An arginine at the start of a helix marks this site, directly after an aspartate in the preceding loop and near a leucine and a phenylalanine. The target is a helix-turn-helix domain protein from Acidobacteriaceae, and the binder is an antibody Fv. Every structure and binding outcome here is a computed prediction rather than a measurement.

Target sequence: MNLSSVGIPSNTNGQDASVNQSYSLPRDISSRFGRRLRELRQSRNLTQLAMAEQFGIDRSFISDVECGRKSISLPTLEVMALGFKLSLSDILRGI

Starting design: VH: QVQLQQPGTELVNPGASLKMSCKTSGYSVYYLIIHWVKQTPGQGLEWIGAIQAIADYTSYSQKFKGKATLTTDTSSSTAYMQLSSLTSEDSAVYYCARQRSEFLAYWGQGTSVTVSS VL: QIVLTQSPSSLAVSVGEKVTLSCKSSQSLLNEEAQLNLLAWYQQKSGRSPKLLLHWASTRESGVPDRFTGSGSGTDFTLTISSVKAEDLAVYYCQQRLEDPSTFGGGTKLEIK

The two are predicted to dock like this:
């Protein structure tokens, strides 16, 4: 079974090079976390406004993080993990 | 009892920088969302920006990018705004305010800045 | 950015009269997800800091008399003072926080005859 389909670039000889003078870069980590955050919030039926109220984090910041426009610090990630009642590893799952 | 304490007046020279304080009491500035608002004497209110230290987050009105810099010092529980390259256009009252329920529920008494000339 | 236009710019009324103040937004202030209008009203008396009167267009802050009511949705908002008192002499501002940069209206000056 060919594992190259999991999105990890492989360093292969010339037969793979023709796919890809435009080598795909991994999706931006901020965008991937933003999607994870939105999924977590929506799975709990929280609006961005409700999350801002409950977690004490600015609503515009939540929107920017979900859209990948802003990165998140470890202290802020911990606040979000506590608000979701998740471990740090769980909040980052699948990224 | 949430209080935001600002110095009352500042007289400054053109071209200088001014760093004004907003000391919070009752709650650490680290958790608060602090906004800054300019009011020209006898005129309306103009939003400058906001800061939340725990989120490592700042936001500025485009007009004030490069003019205003927002910071905090958690150890003194104080938010700061620095205005650079002051001109007479910067003469105004400057408020800090704490956000609650999306809006500015608590206001400092304001710092009246006069840029001489 | 979102422009808020307040009208009238000033007015004078007698104690006991009903007053309506307008705030019109260049775009809807309704947060569709939360079904709340992200507009607030402030009162500022001469020499004082602004005081938050209402948030989310119509929710009164604690201690605000019930003669102050907010109404409207989307782009058109109204602050109503049902029976004006002498202490209501102030400038009244609206503010939006639907999006950054937050913006204020130009204010309405209320004078008491």
């Amino acid at each position: 079974m060919n594992l190259s389909s999991v999105g990890i670039p492989s360093n292969t000889n010339g037969q793979d090079a023709s796919v890809n003078q435009s080598y795909s870069l991994p999706r931006d980590i901020s965008s991937r976390f933003g999607r994870r955050l939105r999924e977590l919030r929506q799975s709990r039926n929280l609006t961005q406004l409700a999350m801002a109220e409950q977690f004490g984090i600015d609503r515009s910041f939540i929107s920017d993080v979900e859209c990948g426009r802003k990165s998140i610090s470890l202290p802020t990630l911990e606040v979000m993990a506590l608000g979701f009642k998740l471990s740090l590893s769980d909040i980052l799952r699948g990224i | 009892q949430v209080q935001l304490q600002q110095p009352g007046t500042e007289l400054v020279n053109p071209g200088a920088s001014l760093k004004m304080s907003c000391k919070t009491s009752g709650y650490s500035v680290y958790y608060l969302i602090i906004h800054w608002v300019k009011q020209t004497p006898g005129q309306g209110l103009e939003w400058i920006g906001a800061i939340q230290a725990i989120a490592d987050y700042t936001s500025y009105s485009q007009k004030f990018k490069g003019k205003a810099t927002l910071t905090t010092d958690t150890s003194s529980s104080t938010a700061y705004m620095q205005l650079s390259s002051l001109t007479s256009e910067d003469s105004a009252v400057y408020y800090c305010a704490r956000q609650r329920s999306e809006f500015l529920a608590y206001w400092g008494q304001g710092t009246s800045v006069t840029v001489s000339s | 950015q979102i422009v808020l236009t307040q009208s009238p710019s000033s007015l004078a009324v007698s104690v006991g009269e009903k007053v309506t103040l307008s705030c019109k937004s260049s775009q809807s202030l309704l947060n569709e997800e939360a079904q709340l209008n992200l507009l607030a009203w402030y009162q500022q008396k001469s020499g004082r800091s602004p005081k938050l009167l209402l948030h989310w267009a119509s929710t009164r802050e604690s201690g605000v008399p019930d003669r102050f009511t907010g109404s409207g949705s989307g782009t058109d908002f109204t602050l109503t003072i049902s029976s004006v008192k002498a202490e209501d002499l102030a400038v009244y501002y609206c503010q939006q926080r639907l999006e950054d940069p937050s913006t204020f209206g130009g204010g309405t000056k209320l004078e008491i005859k």

H: and L: mark the binder's heavy and light chains, and unprefixed residues belong to the target. Numbering runs sequentially along each chain.

## Trial 1

H:I33M/L:E33T comes out far behind the starting design in the prediction. Originally, H:Ile33 in CDR-H1 rests against Asp58, while L:Glu33 in CDR-L1 forms a salt bridge with Arg41, touches Thr47 and hydrogen-bonds to the Gln48 backbone. The variant has no reliable pose. Short, neutral threonine cannot keep the salt bridge, though methionine may share the blame.

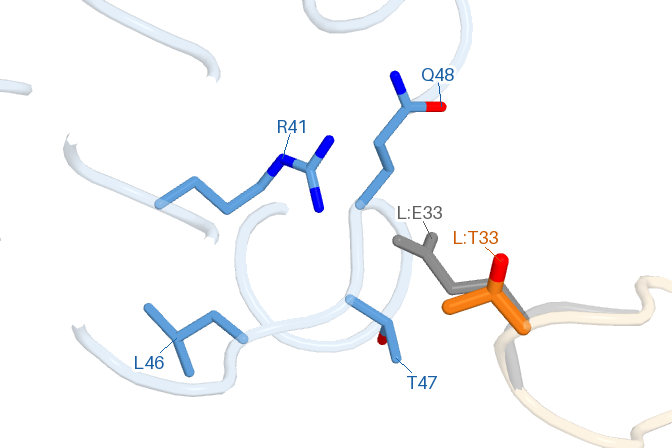
L:E33T overlaid on the earlier pose near Arg41, Thr47 and Gln48, with the old side chain gray, the new one orange and target residues blue. Each close-up shows one of several predicted models, with close polar atoms joined by dashes; the text follows the consensus of the predictions, so the two can differ.

## Trial 2

H:E102Y also falls far behind in the prediction. H:Glu102 in CDR-H3 lies against Leu49 and Arg59 and pairs with the arginine's charge. With tyrosine, no convincing complex forms, perhaps because the ring is both uncharged and too bulky.

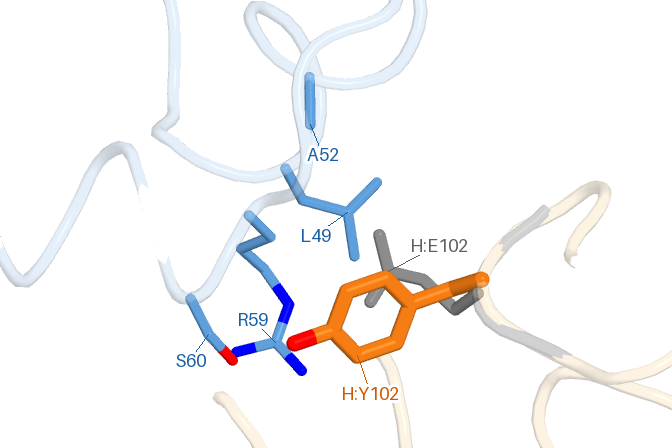
H:E102Y overlaid on the earlier pose beside Leu49 and Arg59.

## Trial 3

The prediction puts H:Y57D/H:S101D far behind. H:Tyr57 in CDR-H2 lies across Asp58, Phe61 and Lys70, and H:Ser101 in CDR-H3 grazes Glu53. The variant cannot be placed with confidence. Removing the ring and adding negative charges near Asp58 and Glu53 could each contribute.

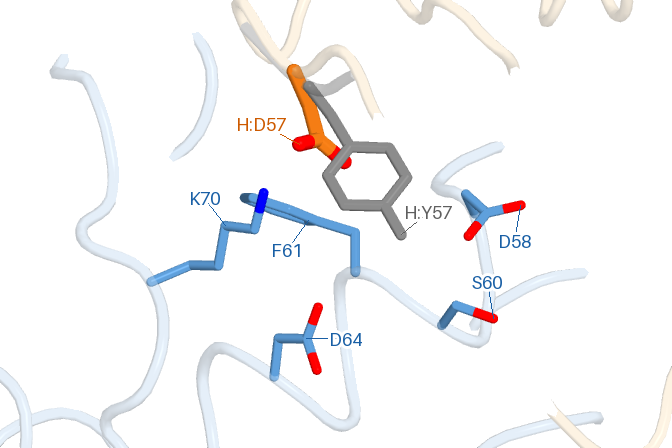
H:Y57D overlaid on the earlier pose near Asp58, Phe61 and Lys70.

## Trial 4

H:I33L/L:D100A comes out about level, so the starting design stays. Leucine sits against Asp58 as isoleucine does, and alanine gives up only a faint CDR-L3 contact with Ser60. H:Tyr57 and H:Gln99 gain hydrogen bonds to Asp58, while H:Gln52 loses its bond to that residue's backbone. These shifts may cancel.

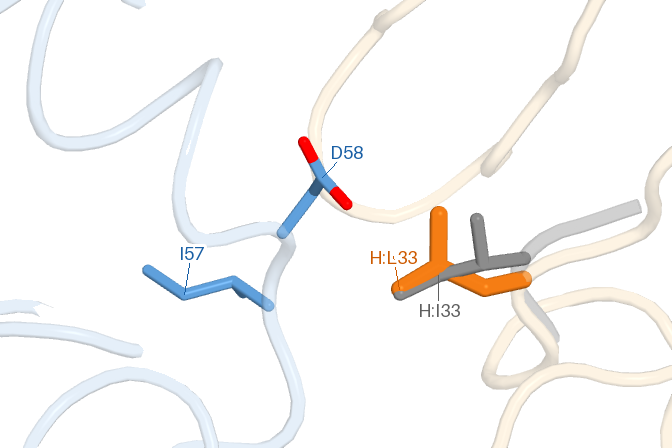
H:I33L beside Ile57 and Asp58.

## Trial 5

H:I54V/L:D100T comes out ahead in the prediction and becomes the running best. H:Ile54 in CDR-H2 touches Val79 and bonds to Thr76 through its backbone. The smaller valine keeps that bond, adds another to Ser73 and leans on Pro75 instead. H:Gln52 now contacts Ile57, and H:Tyr57 hydrogen-bonds to Asp58. L:Thr100, like the aspartate it replaces, only brushes Ser60. The CDR-H2 loop may sit more snugly, but neither edit can be credited alone.

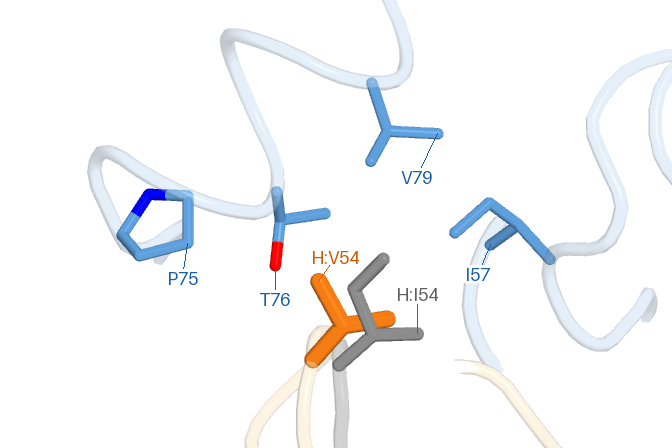
H:I54V among Pro75, Thr76 and Val79.

## Trial 6

H:E102Q lands far behind the running best in the prediction. Glutamine is nearly the shape of glutamate but cannot form the salt bridge to Arg59, and no dependable pose emerges. In this design, the charge appears to matter.

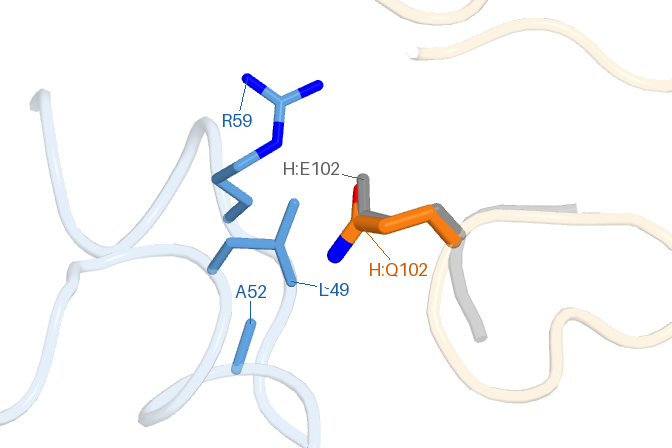
H:E102Q overlaid on the earlier pose beside Leu49 and Arg59.

## Trial 7

With H:Y57K/L:T100L, the design drops far behind in the prediction. H:Tyr57 hydrogen-bonds to Asp58 and covers both it and Phe61, whereas L:Thr100 hardly reaches Ser60. The variant's placement is uncertain. Losing the ring is the likelier cause, although the leucine is not tested separately.

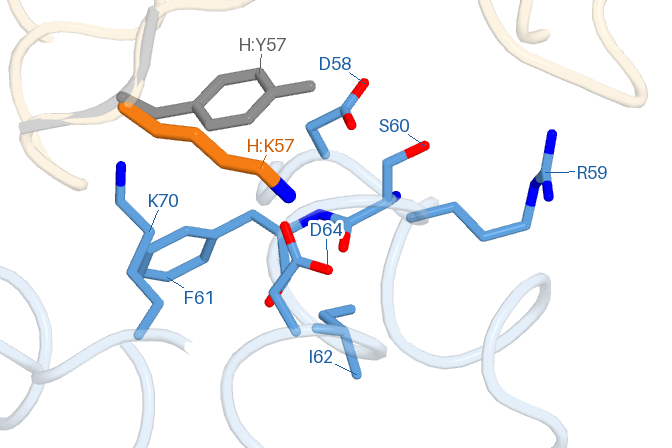
H:Y57K overlaid on the earlier pose near Asp58, Phe61 and Asp64.

## Trial 8

L:L98Y is roughly even with the running best and is not kept. L:Leu98 in CDR-L3 bonds to Arg59 through its backbone, while tyrosine makes only glancing contact. H:Tyr57 loses its hydrogen bond to Asp58, but L:Trp56 in CDR-L2 gains contact with Leu49, which may compensate.

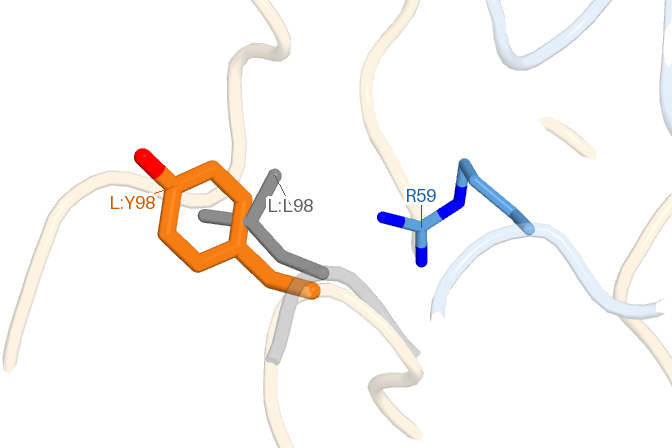
L:L98Y beside Arg59.

## Trial 9

H:V54I/L:L98Y also ties in the prediction, leaving the running best unchanged. Isoleucine returns to Val79, keeping the backbone bond to Thr76 but giving up Ser73 and Pro75. L:Tyr98 again skims Arg59, and the bonds from H:Tyr57 to Asp58 and from the H:Ser101 backbone to Glu53 disappear. Alongside trial 8, this suggests little preference between valine and isoleucine, at least with L:Tyr98 present.

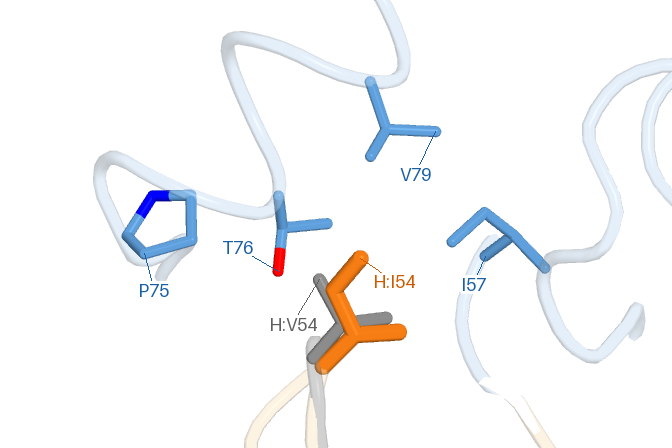
H:V54I among Pro75, Thr76 and Val79.

## Trial 10

H:Q52I/L:L98Y trails far behind in the prediction. H:Gln52 in CDR-H2 hydrogen-bonds to the Gly56 backbone and touches Ile57. Isoleucine has no polar group for that bond and lies against Asp58 instead. H:Tyr57 moves from Asp58 to Asp64 and Lys70, and H:Glu102 ends up near the like charge of Asp58. L:Tyr98 still hardly contacts Arg59 and is neutral on its own, so losing the glutamine probably does the damage.

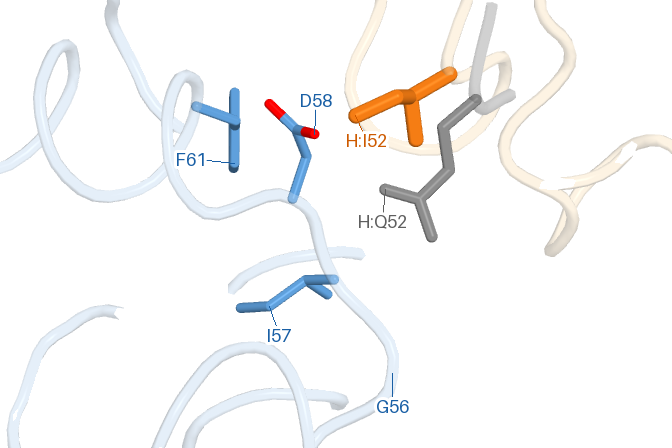
H:Q52I near Gly56, Ile57 and Asp58.

## Trial 11

H:Y57R comes out behind in the prediction. Arginine keeps the contact with Phe61 and finds a hydrogen bond to Ser60 and a salt bridge with Asp64, but it abandons Asp58. The new polar contacts apparently do not replace a ring that spans Asp58 and Phe61.

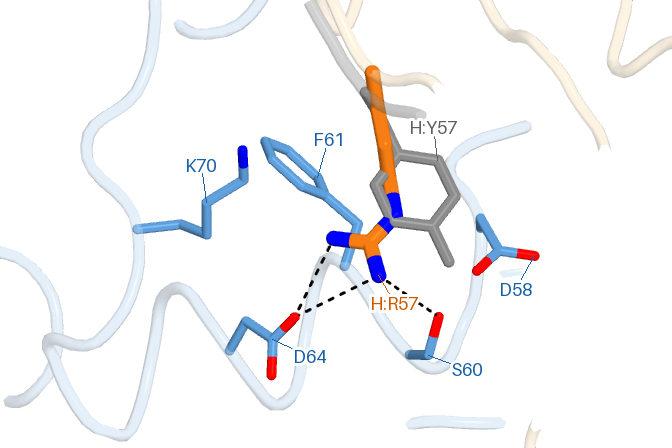
H:Y57R near Asp58, Ser60, Phe61 and Asp64.

## Trial 12

L:N31D moves ahead in the prediction and is carried forward. Both asparagine and aspartate at this CDR-L1 position are only at the fringe of Arg59. The contact changes occur in CDR-H2, where H:Ala55 takes over the backbone bond to Thr76 from H:Val54, and H:Asp56 touches and hydrogen-bonds to Ser73. Contacts from H:Val54 to Pro75 and H:Ala55 to Phe61 vanish. Longer-range attraction to Arg59 may help, but the local contacts do not explain the gain.

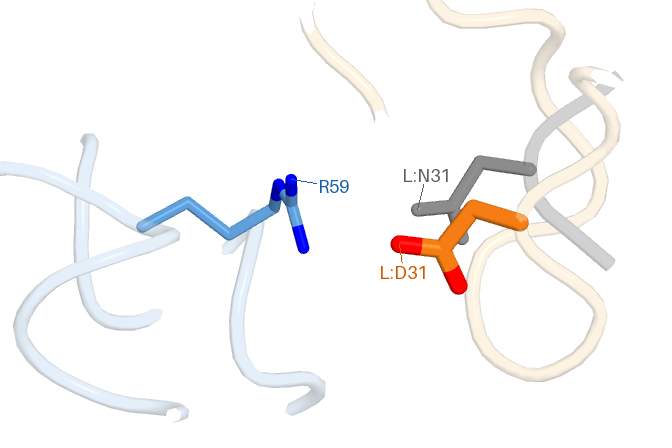
L:N31D near Arg59.

## Trial 13

H:S101H/L:R97L comes out far behind in the prediction. In the running best, H:Ser101 hydrogen-bonds to Glu53, and L:Arg97 in CDR-L3 forms a salt bridge with Asp58 and a backbone bond to Arg59. The variant docks differently, with histidine against Ser31, Arg35, Glu66 and Cys67, and leucine against Leu25. Either the lost salt bridge or the bulkier histidine could dislodge the original pose.

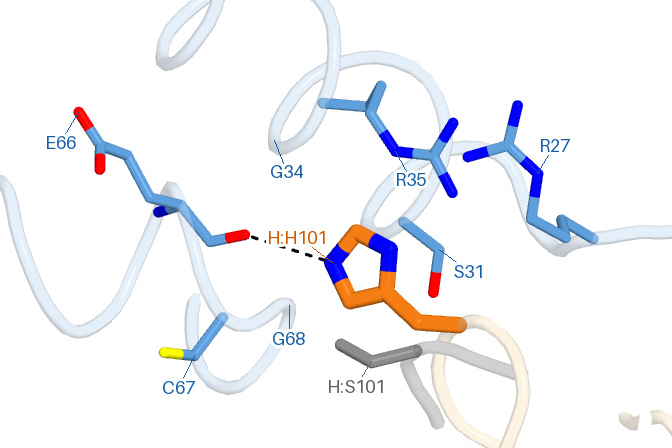
H:S101H near Ser31, Arg35, Glu66 and Cys67, with the old binder overlaid on the new pose.

## Trial 14

The prediction leaves H:Q99K/H:E102Q far behind. Lysine turns the CDR-H3 hydrogen bond from H:Gln99 to Asp58 into a salt bridge. H:Gln102 stays on Leu49 and bonds to Glu53, but loses all of the glutamate's hold on Arg59. L:Thr100 gains a bond to Ser60, while H:Tyr57 loses its bond to Asp58, and L:Leu36 and L:Leu38 leave Leu49. The new salt bridge seems insufficient to offset these losses.

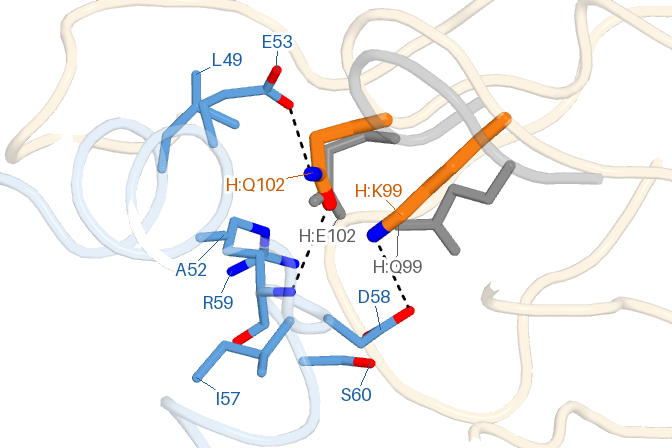
H:Q99K/H:E102Q near Leu49, Glu53, Asp58 and Arg59.

## Trial 15

H:Q52S/L:E33N falls far behind in the prediction. Serine is probably too short for the reach of H:Gln52 to Gly56 and Ile57. Asparagine lacks the charge and length that L:Glu33 brings to Arg41, Thr47 and Gln48. No trustworthy pose results, and the two effects cannot be separated.

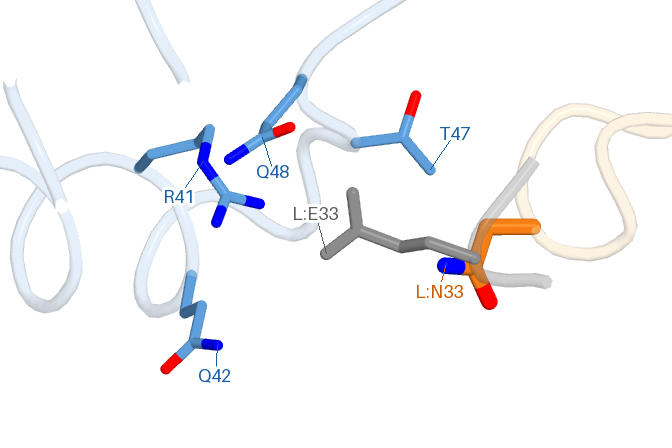
L:E33N near Arg41, Thr47 and Gln48.

## Trial 16

H:E102Q/L:L36K comes out ahead in the prediction and becomes the running best. H:Glu102 pairs with Arg59 but also sits close to negatively charged Asp58. Glutamine gives up both the attraction and the repulsion, stays against Leu49 and Arg59, and hydrogen-bonds to Glu53 and the backbones of Ile57 and Arg59. In CDR-L1, L:Lys36 touches Leu49 as the leucine did, presumably through its hydrocarbon stem.

The same glutamine fares badly in trials 6 and 14, so its value seems to depend on its neighbors. Unlike trial 6, this design has L:Asp31 near Arg59, and unlike trial 14, it has L:Lys36 and retains H:Gln99. No variant isolates the deciding difference.

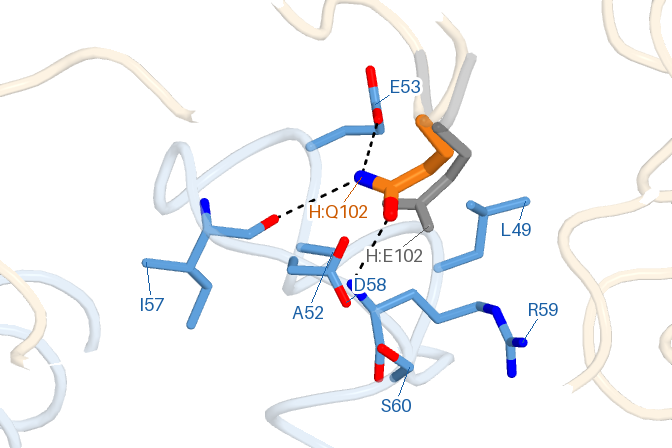
H:E102Q among Leu49, Glu53, Ile57 and Arg59.

## The overall best

The design from trial 16 is the overall best, far ahead of the start in the prediction and with a confidently modelled interface. It carries H:I54V/H:E102Q/L:N31D/L:L36K/L:D100T.

Final design: VH: QVQLQQPGTELVNPGASLKMSCKTSGYSVYYLIIHWVKQTPGQGLEWIGAIQAVADYTSYSQKFKGKATLTTDTSSSTAYMQLSSLTSEDSAVYYCARQRSQFLAYWGQGTSVTVSS VL: QIVLTQSPSSLAVSVGEKVTLSCKSSQSLLDEEAQKNLLAWYQQKSGRSPKLLLHWASTRESGVPDRFTGSGSGTDFTLTISSVKAEDLAVYYCQQRLETPSTFGGGTKLEIK

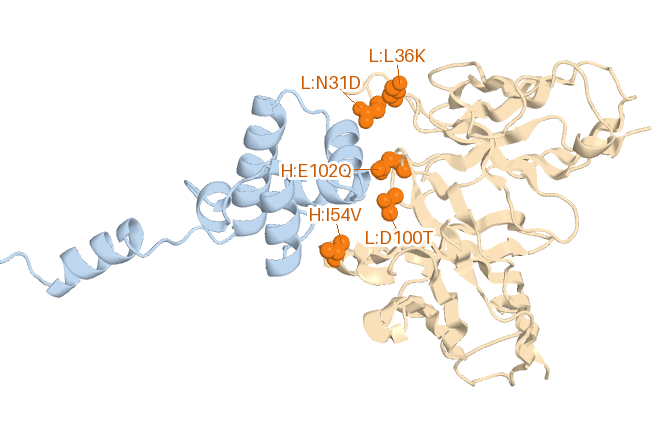
The whole final complex, with the target pale blue, the binder pale orange and side chains that differ from the start as orange spheres.

## What this target wants

The predictions favor a binder built around Asp58 and Arg59. Asp58 meets a positive charge from L:Arg97 and hydrogen bonds from H:Gln99 and H:Tyr57, whose aromatic ring also covers Phe61. A long polar side chain at H:52 reaches the Gly56 backbone, and L:Glu33 supplies an acid for Arg41. The evidence for L:Arg97, H:Gln99 and L:Glu33 comes only from paired edits.

At H:102, the predictions favor glutamate for Arg59, with glutamine pulling ahead only in the company of L:Asp31 and L:Lys36. Leu49 takes nonpolar contact from L:Ala34, L:Lys36 and L:Trp56. Conservative hydrophobic swaps appear tolerated at H:33 and H:54, as does tyrosine at L:98.

The changes to avoid are charged replacements for H:Tyr57, tyrosine at H:102, and shorter or nonpolar residues at H:52. Removing the charges that face Arg41, Asp58 or Arg59 is risky, and a new salt bridge is not by itself enough to improve predicted binding.